Target, a DNA repair protein: MKILVMVLNTERAVKEGASRLRGYIASKFKEYPILHHHIEEAGYLYTYPRVQYKIIEGTPIILGIEEGADILKRIADEIDKLELGGSTYKVESVQMNALRGELGACRENRHYKFLTHWLALNPGNYERYKEISDWRTKKEFLNGILVGNILSMCKSLDYVVDRKLYVHSLLYDEQVEYKAIPLIGFGGEFRVNFRIPDFFGLGKGVSQGFGVVKRK

Starting design, a 90-residue minibinder: NRREYEELARQSDRDFRILQQGLAIVVEAGQDPDPEEFIFIHKGLTFELRPDGTVVISRNGEVIGELTIDEIRALAEADDFRDRLLALAA

Structure prediction before any mutation:
Amino acid sequence: MKILVMVLNTERAVKEGASRLRGYIASKFKEYPILHHHIEEAGYLYTYPRVQYKIIEGTPIILGIEEGADILKRIADEIDKLELGGSTYKVESVQMNALRGELGACRENRHYKFLTHWLALNPGNYERYKEISDWRTKKEFLNGILVGNILSMCKSLDYVVDRKLYVHSLLYDEQVEYKAIPLIGFGGEFRVNFRIPDFFGLGKGVSQGFGVVKRK
Amino acid sequence: NRREYEELARQSDRDFRILQQGLAIVVEAGQDPDPEEFIFIHKGLTFELRPDGTVVISRNGEVIGELTIDEIRALAEADDFRDRLLALAA
């Protein structure tokens, strides 16, 4: 599949979150609905985002997939500043790496780390998670959710998973904020017999830079 | 093109340092054994590395040069980088 990783080299590290970046870009380029993420436009339709906004160690990164990659390439030369919640950042340069990414079940285990917290829990499974006292049992519960997130991503990207996925994780939990609501987020690492391109997100809030994975 | 030359010539010493550093990154991207498209942009000046190892240089959508990776490396390392880059726009 076509992937574009856009790096916005700002004059100083960005302190705001990826939701502010999405708001700015989507507002500036209103002619491209894909930049708004489908859930925001429809209010109830959810698909794997073809444009994903991230702040990684103060660096703004925008991931484009298929049509999202094409749109990002088209607008790149018009991004000369970021106005994020009252802060203004000059964009000194833009770097784009356009590549063919592979999703796929594979025979070898691949090792991934979360660059940003994974929002694994919804209202339905949050209560069950809290009732589990044993961390090993919590880990197996989270492993099942992680497989589900990968399968949901594949379904939205029209990729057929041709073998059973096996996940082994080493995670820690931490309180985070999502849309001004405190949630449990997860950091750490996992292994899975599956190819995930760098900077793809998993779980809730993918378009807003949560659950970002990178091969280790 | 005289217009592209004049617009580039008005840029600061900092702008040319950013461009020179950006070209070093383009060279590094071109050394990948599975070359992909890589694009560097500074103030409307675009360097597009293509999978065949050529670098297309454009400004405001107008192509002003096509160079090999070796030619881009020589440019990025040049003491007279500013003069050589301006010559492409002439």
């Amino acid at each position: 599949m076509k992937i574009l990783v856009m790096v916005l080299n700002t004059e100083r590290a960005v302190k705001e979150g990826a939701s502010r970046l999405r708001g700015y870009i989507a507002s500036k380029f209103k002619e491209y609905p894909i930049l708004h993420h489908h859930i925001e436009e429809a209010g109830y339709l959810y698909t794997y985002p073809r444009v994903q906004y991230k702040i990684i160690e103060g660096t703004p990164i925008i991931l484009g997939i298929e049509e999202g990659a094409d749109i990002l390439k088209r607008i790149a030369d018009e991004i000369d500043k970021l106005e994020l919640g009252g802060s203004t950042y000059k964009v000194e340069s833009v770097q784009m790496n356009a590549l063919r990414g592979e999703l796929g079940a594979c025979r070898e285990n691949r090792h991934y780390k979360f660059l940003t917290h994974w929002l694994a829990l919804n209202p339905g499974n949050y209560e069950r998670y809290k009732e589990i006292s044993d961390w090993r049992t919590k880990k197996e519960f989270l492993n099942g959710i992680l497989v589900g997130n990968i399968l949901s991503m594949c379904k939205s990207l029209d990729y057929v998973v041709d073998r059973k996925l096996y996940v082994h994780s080493l995670l820690y939990d931490e309180q985070v904020e999502y849309k001004a609501i405190p949630l449990i987020g997860f950091g750490g690492e996992f292994r899975v017999n599956f190819r995930i391109p760098d900077f793809f997100g998993l779980g809730k809030g993918v378009s807003q830079g949560f659950g970002v994975v990178k091969r280790k | 093109n005289r217009r592209e030359y004049e617009e580039l010539a008005r840029q600061s010493d900092r702008d040319f340092r950013i461009l020179q550093q950006g070209l070093a990154i383009v060279v590094e991207a071109g050394q990948d054994p599975d070359p992909e498209e890589f694009i560097f942009i500074h103030k409307g000046l675009t360097f597009e590395l293509r999978p065949d190892g050529t670098v297309v240089i454009s400004r405001n959508g107008e192509v002003i040069g096509e160079l090999t990776i070796d030619e881009i490396r020589a440019l990025a390392e040049a003491d007279d980088f500013r003069d050589r880059l301006l010559a492409l726009a002439a």

The site lay along a target strand running from Glu92 to Arg100, beside a helix bearing Lys73, Ala76 and Asp77. The binder's first strand paired with that strand, with binder Glu37, Ile39 and Ile41 making backbone hydrogen bonds to target Ala98, Met96 and Val94, respectively. From the binder's first helix, Arg14 and Ile18 met target Glu92, and Ile25 met target Gln95.

All structures and outcomes here were computed rather than measured, so experiments might tell a different story. Each trial made one substitution in the parent sequence, meaning the best binder design up to that point, and was compared with it.

## Trial 1: position 40

Isoleucine in place of Phe40, in the binder's first strand, gave a large predicted loss. The phenylalanine had rested against target Ser93 and Gln95, whereas the variant could not be placed on the target with confidence. Both residues are hydrophobic, so the ring's breadth and flatness probably mattered. Phe40 was kept.

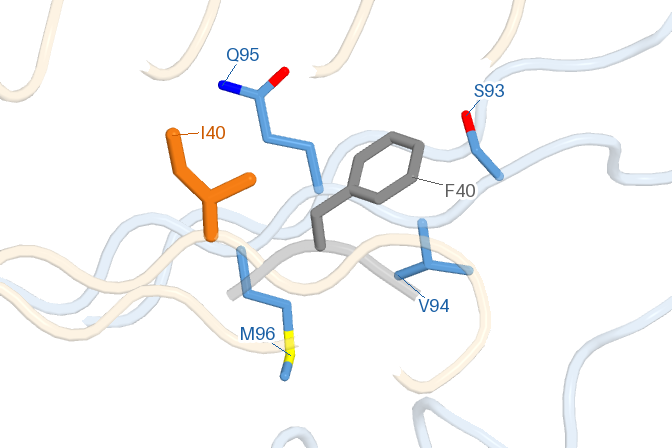
Isoleucine (orange) in place of binder Phe40 (gray), with target Ser93, Val94, Gln95 and Met96 in blue. Throughout, dashed lines are the polar contacts of just the one model drawn; the text goes by what most predictions agree on, which may be fewer bonds.

## Trial 2: position 42

With tyrosine in place of His42, farther along the same strand, the modelled interaction got much weaker. Histidine had hydrogen-bonded to the backbone of target Glu92. Tyrosine lay against target Glu92 and Ser93 without that bond, and binder Phe38 lost contact with target Met96. The larger ring's contacts apparently could not replace a well-placed polar interaction, and histidine stayed.

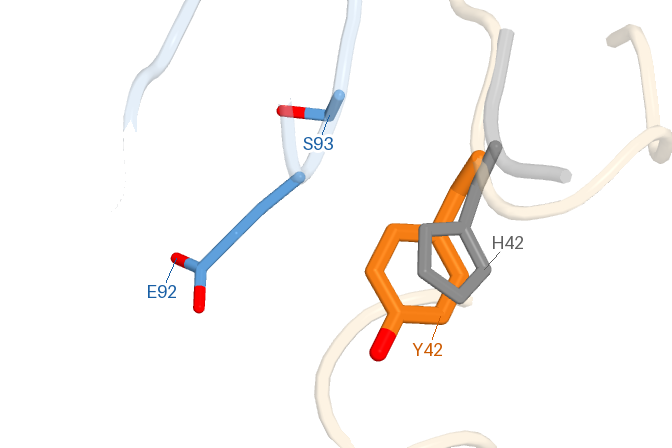
Tyrosine in place of binder His42, beside target Glu92 and Ser93.

## Trial 3: position 38

Asparagine in place of Phe38 made a far poorer predicted binder and was discarded. This first-strand ring had spanned target Gln95, Met96 and Asn97, and without it no reliable binding arrangement emerged. A small amide likely covered too little of this stretch, where even the polar residues offer carbon atoms for a ring to lie against.

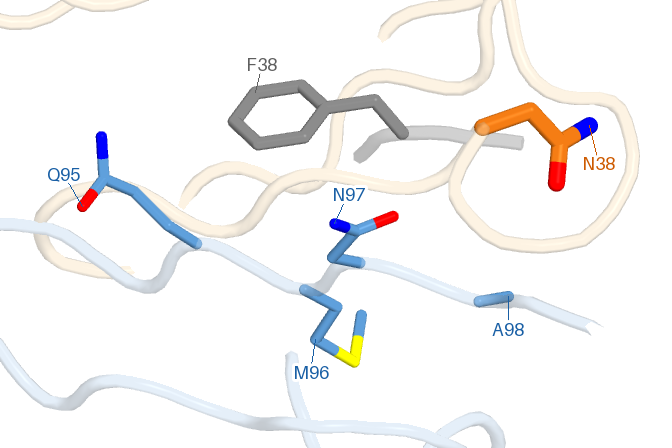
Asparagine in place of binder Phe38, overlaid on the parent's pose near target Gln95, Met96 and Asn97.

## Trial 4: position 41

The design with threonine in place of Ile41 was predicted to bind much worse. Isoleucine had reached from the first strand to Ala76 and Asp77 on the target helix, but the variant's placement was uncertain. Threonine shares isoleucine's strand-friendly branching, which points to its polar hydroxyl as a likely problem. The parent sequence stood.

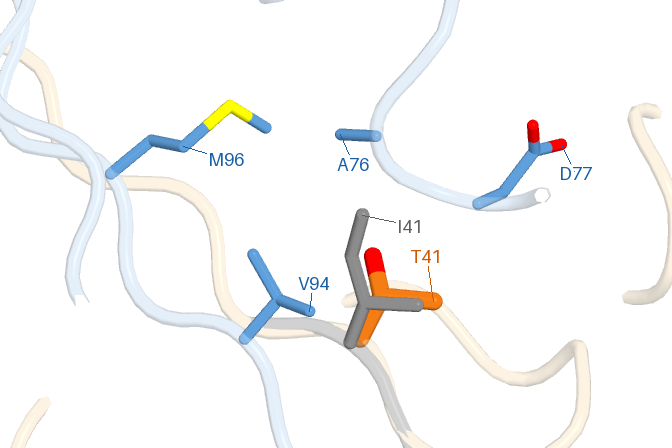
Threonine in place of binder Ile41, overlaid on the parent's pose near target Ala76, Asp77 and Val94.

## Trial 5: position 41

Leucine in place of Ile41 left predicted binding about the same. It preserved the contacts with target Ala76 and Asp77 and the backbone bond to target Val94, and it also nestled against that valine. Elsewhere, binder Phe38 lost touch with target Met96, and binder Glu48 lost its salt bridge to target Lys73. Another aliphatic side chain seemed acceptable here, but it brought no advantage and was not adopted.

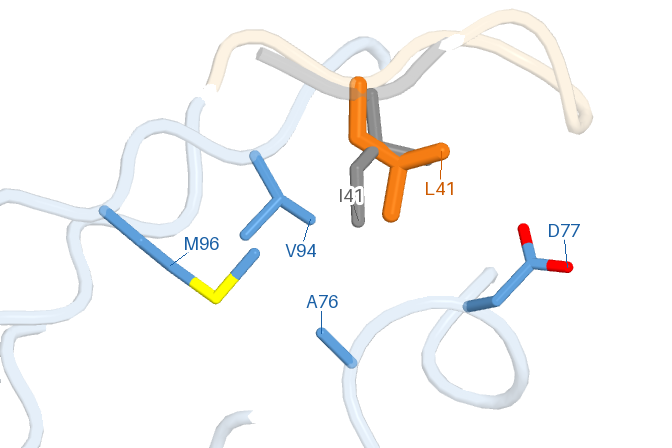
Leucine in place of binder Ile41, with target Ala76, Asp77, Val94 and Met96.

## Trial 6: position 37

Aspartate in place of Glu37 was expected to reduce affinity sharply. This first-strand position kept its backbone bond to target Ala98 but lost its salt bridge to target Lys73. Aspartate carries the same charge on a chain one carbon shorter, so it probably lacked the reach. Glutamate was retained.

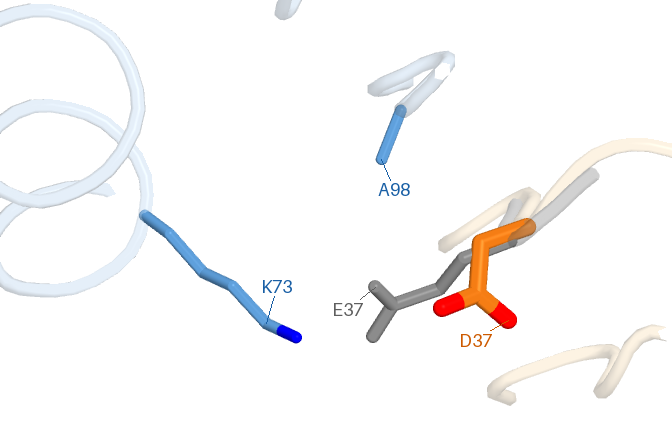
Aspartate in place of binder Glu37, with target Lys73 and Ala98.

## Trial 7: position 41

Tyrosine in place of Ile41 weakened the modelled interaction greatly. Where isoleucine had fitted against target Ala76 and Asp77, tyrosine left the binder with no dependable position on the target. Its long, rigid side chain may have been too bulky for the space between the target's helix and strand. The substitution was dropped.

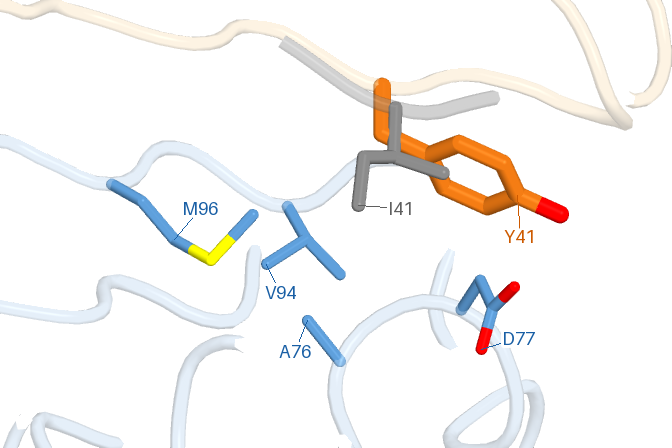
Tyrosine in place of binder Ile41, near target Ala76, Asp77, Val94 and Met96.

## Trial 8: position 38

Arginine in place of Phe38 produced a steep predicted loss, so phenylalanine remained. The ring's contacts with target Gln95, Met96 and Asn97 gave way to an uncertain complex. Since both a long charged residue and the smaller asparagine had fared badly, the position appeared to need a broad nonpolar face that length alone could not supply.

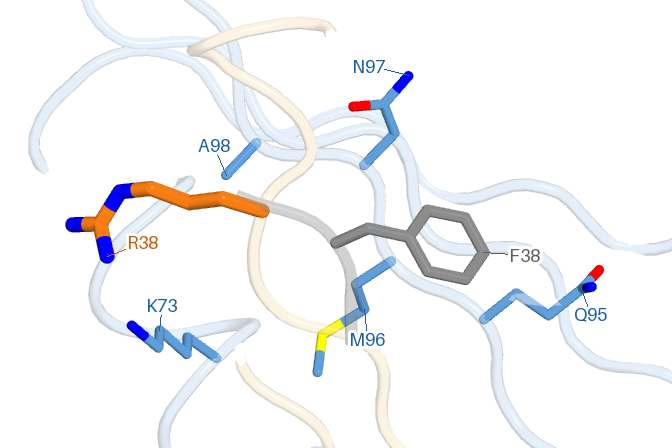
Arginine in place of binder Phe38, overlaid on the parent's pose near target Lys73, Gln95, Met96 and Asn97.

## Trial 9: position 48

Aspartate in place of Glu48, in the binder's second strand, made a better predicted binder. Glutamate had formed a salt bridge with target Lys73, while aspartate made no lasting contact with the target. Binder Arg50 also now sat near that lysine, bringing like charges together. Both changes would ordinarily seem unfavorable, so the contacts did not explain the gain. This variant became the parent sequence.

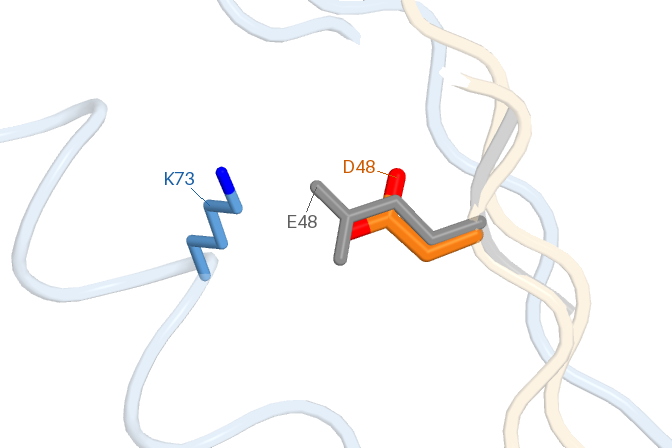
Aspartate in place of binder Glu48, with target Lys73.

## Trial 10: position 41

With valine in place of Ile41, the modelled interaction was essentially unchanged, and isoleucine was kept. Valine no longer reached target Ala76, but it still touched target Asp77 and held the backbone bond to target Val94. Valine is nearly the same shape as threonine, so their contrast suggested that nonpolar character mattered more than full length, although the two were tried in different parent sequences.

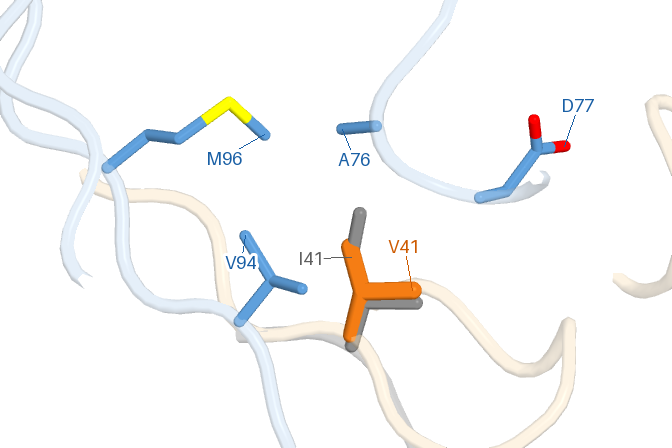
Valine in place of binder Ile41, beside target Ala76, Asp77 and Val94.

## Trial 11: position 50

Glutamate in place of Arg50, in the second strand, yielded a design predicted to bind far worse. Arginine had been close to the like-charged target Lys73, so reversing the charge might have created an attraction. Yet glutamate formed no persistent contact with the target, and the contacts left the loss unexplained. The parent sequence kept arginine.

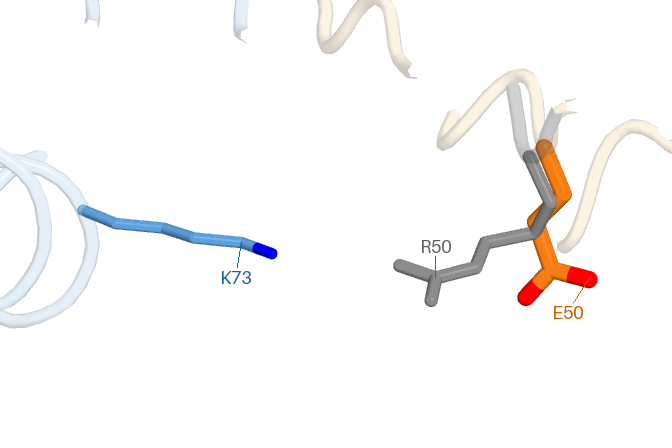
Glutamate in place of binder Arg50, with target Lys73.

## Trial 12: position 41

Glutamine in place of Ile41 was expected to reduce affinity and was set aside. The backbone bond to target Val94 survived, but the side-chain contacts with target Ala76 and Asp77 disappeared. As with threonine, a polar group seemed a poor match for this spot, even though the strands still paired here.

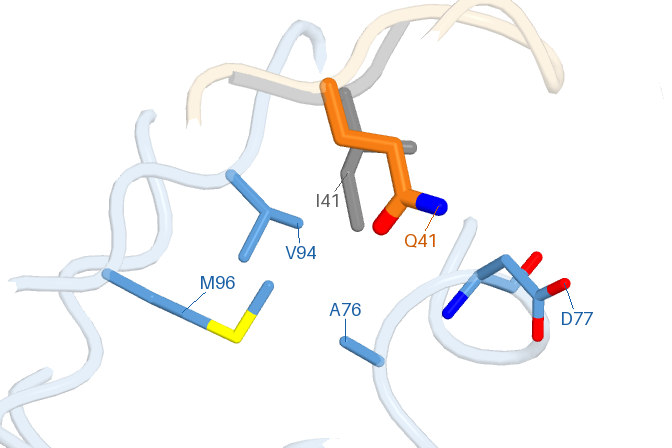
Glutamine in place of binder Ile41, near target Ala76, Asp77 and Val94.

## Trial 13: position 39

Glutamate in place of Ile39, in the middle of the first strand, brought a large predicted loss. Isoleucine had lain against target Lys73 and Met96, and the variant found no convincing way to dock. Any attraction to the lysine was presumably outweighed by losing a snug hydrophobic fit against the methionine. Ile39 stayed.

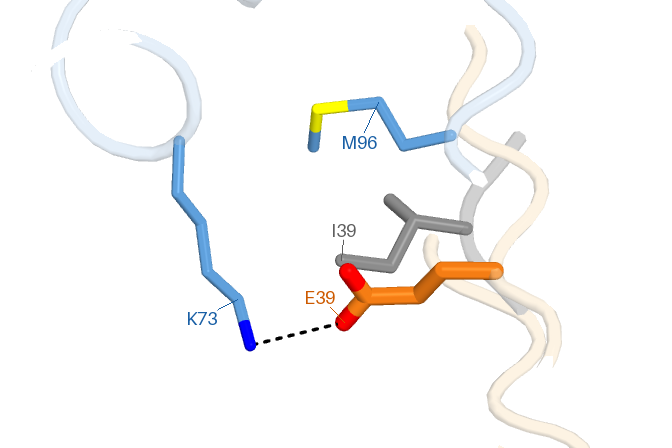
Glutamate in place of binder Ile39, with target Lys73 and Met96.

## Trial 14: position 50

Tyrosine in place of Arg50 made no appreciable difference to predicted binding and was not carried forward. It removed the positive charge near target Lys73 without establishing a stable contact of its own. Together with the glutamate result, this suggested that the apparent repulsion cost the parent sequence little.

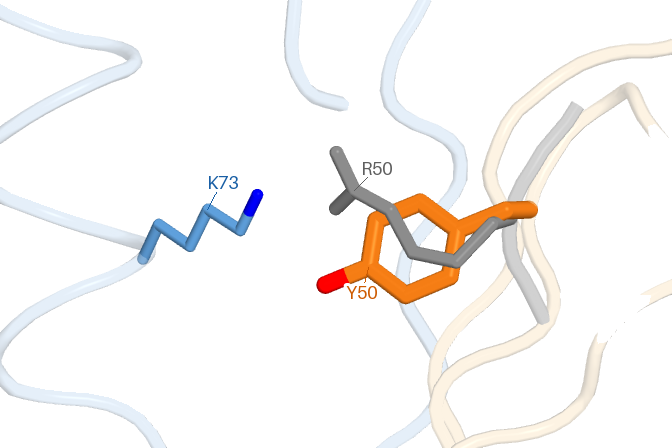
Tyrosine in place of binder Arg50, with target Lys73.

## Trial 15: position 39

Phenylalanine in place of Ile39 gave a much poorer predicted binder, leaving the parent sequence as it was. Isoleucine had touched target Lys73 and Met96 while bonding to the methionine's backbone, but no trustworthy complex was obtained with the ring. Given the loss with glutamate as well, the position probably required a compact shape along with hydrophobicity.

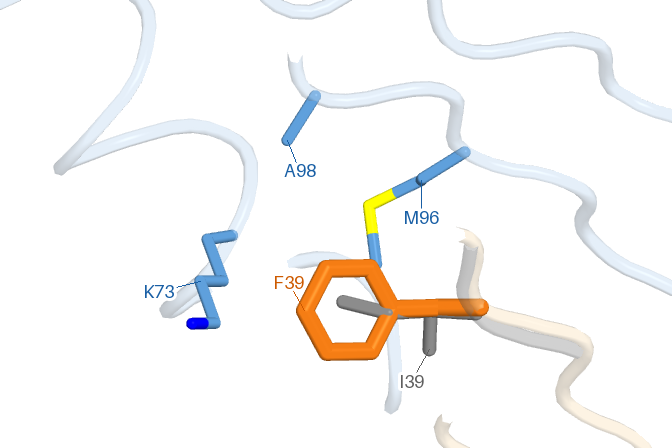
Phenylalanine in place of binder Ile39, near target Lys73, Met96 and Ala98.

## Trial 16: position 35

With threonine in place of Pro35, in the loop leading into the first strand, the modelled interaction got stronger. Proline had made no sustained contact with the target, whereas threonine hydrogen-bonded to target Asn97 and rested against it. A small polar residue suits an asparagine neighbor, and removing proline's ring may also have let the loop settle closer. Thr35 joined Asp48 in the parent sequence.

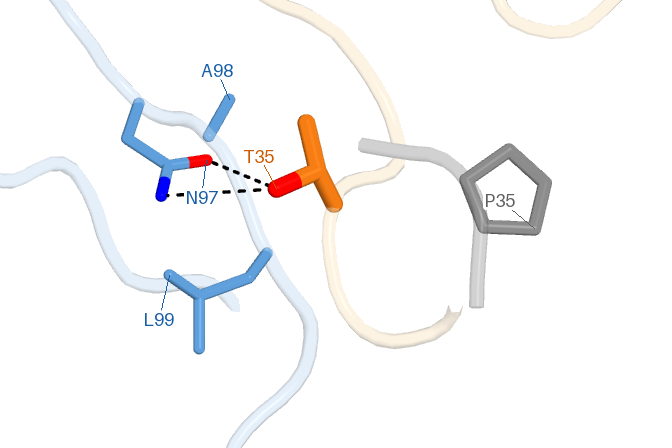
Threonine in place of binder Pro35, with the earlier binder overlaid on the new pose near target Asn97, Ala98 and Leu99.

## Trial 17: position 42

Alanine in place of His42 was expected to reduce affinity greatly and was rejected. A methyl group cannot reproduce histidine's hydrogen bond to the backbone of target Glu92, and the variant's position on the target was left in doubt. Losses with both a smaller and a larger residue implied that histidine's particular reach and bonding geometry mattered.

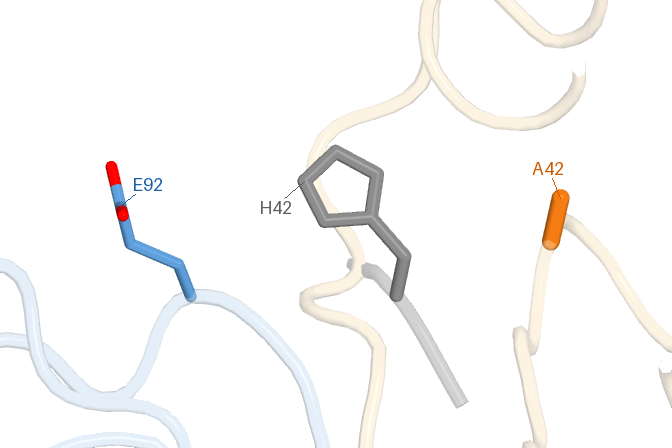
Alanine in place of binder His42, overlaid on the parent's pose beside target Glu92.

## The resulting design

The best design overall: NRREYEELARQSDRDFRILQQGLAIVVEAGQDPDTEEFIFIHKGLTFDLRPDGTVVISRNGEVIGELTIDEIRALAEADDFRDRLLALAA

It carried threonine in place of Pro35 and aspartate in place of Glu48, and it was predicted to bind far better than the starting design, with a confidently modelled interface. The original strand pairing persisted. Binder Glu36, which had initially touched target Leu99, now made a backbone hydrogen bond to target Ala98 and lay against target Arg100.

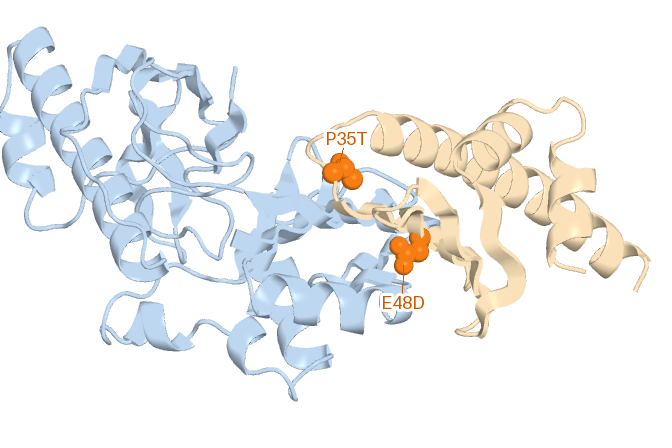
The whole final complex, with the target in pale blue, the binder in pale orange and the substituted binder side chains Thr35 and Asp48 as orange spheres.

## What this target wants from a binder

The predictions favored a binder strand paired with the target's strand, with binder positions 37 to 42 carrying the interface. On one face, phenylalanines at 38 and 40 covered the target from Ser93 to Asn97. On the other, glutamate at 37 reached target Lys73, isoleucine at 39 fitted against target Lys73 and Met96, and isoleucine, leucine or valine at 41 met the target helix. Hydrogen bonds were favored at either end, from binder His42 to the backbone of target Glu92 and from binder Thr35 to target Asn97.

In the binder's second strand, the predictions preferred aspartate to glutamate at 48 and accepted arginine or tyrosine at 50, a pattern that simple charge pairing did not explain. They argued against glutamate at 50, a shorter acid at 37, polar or bulky aromatic side chains at 39 and 41, and giving up either phenylalanine or the histidine.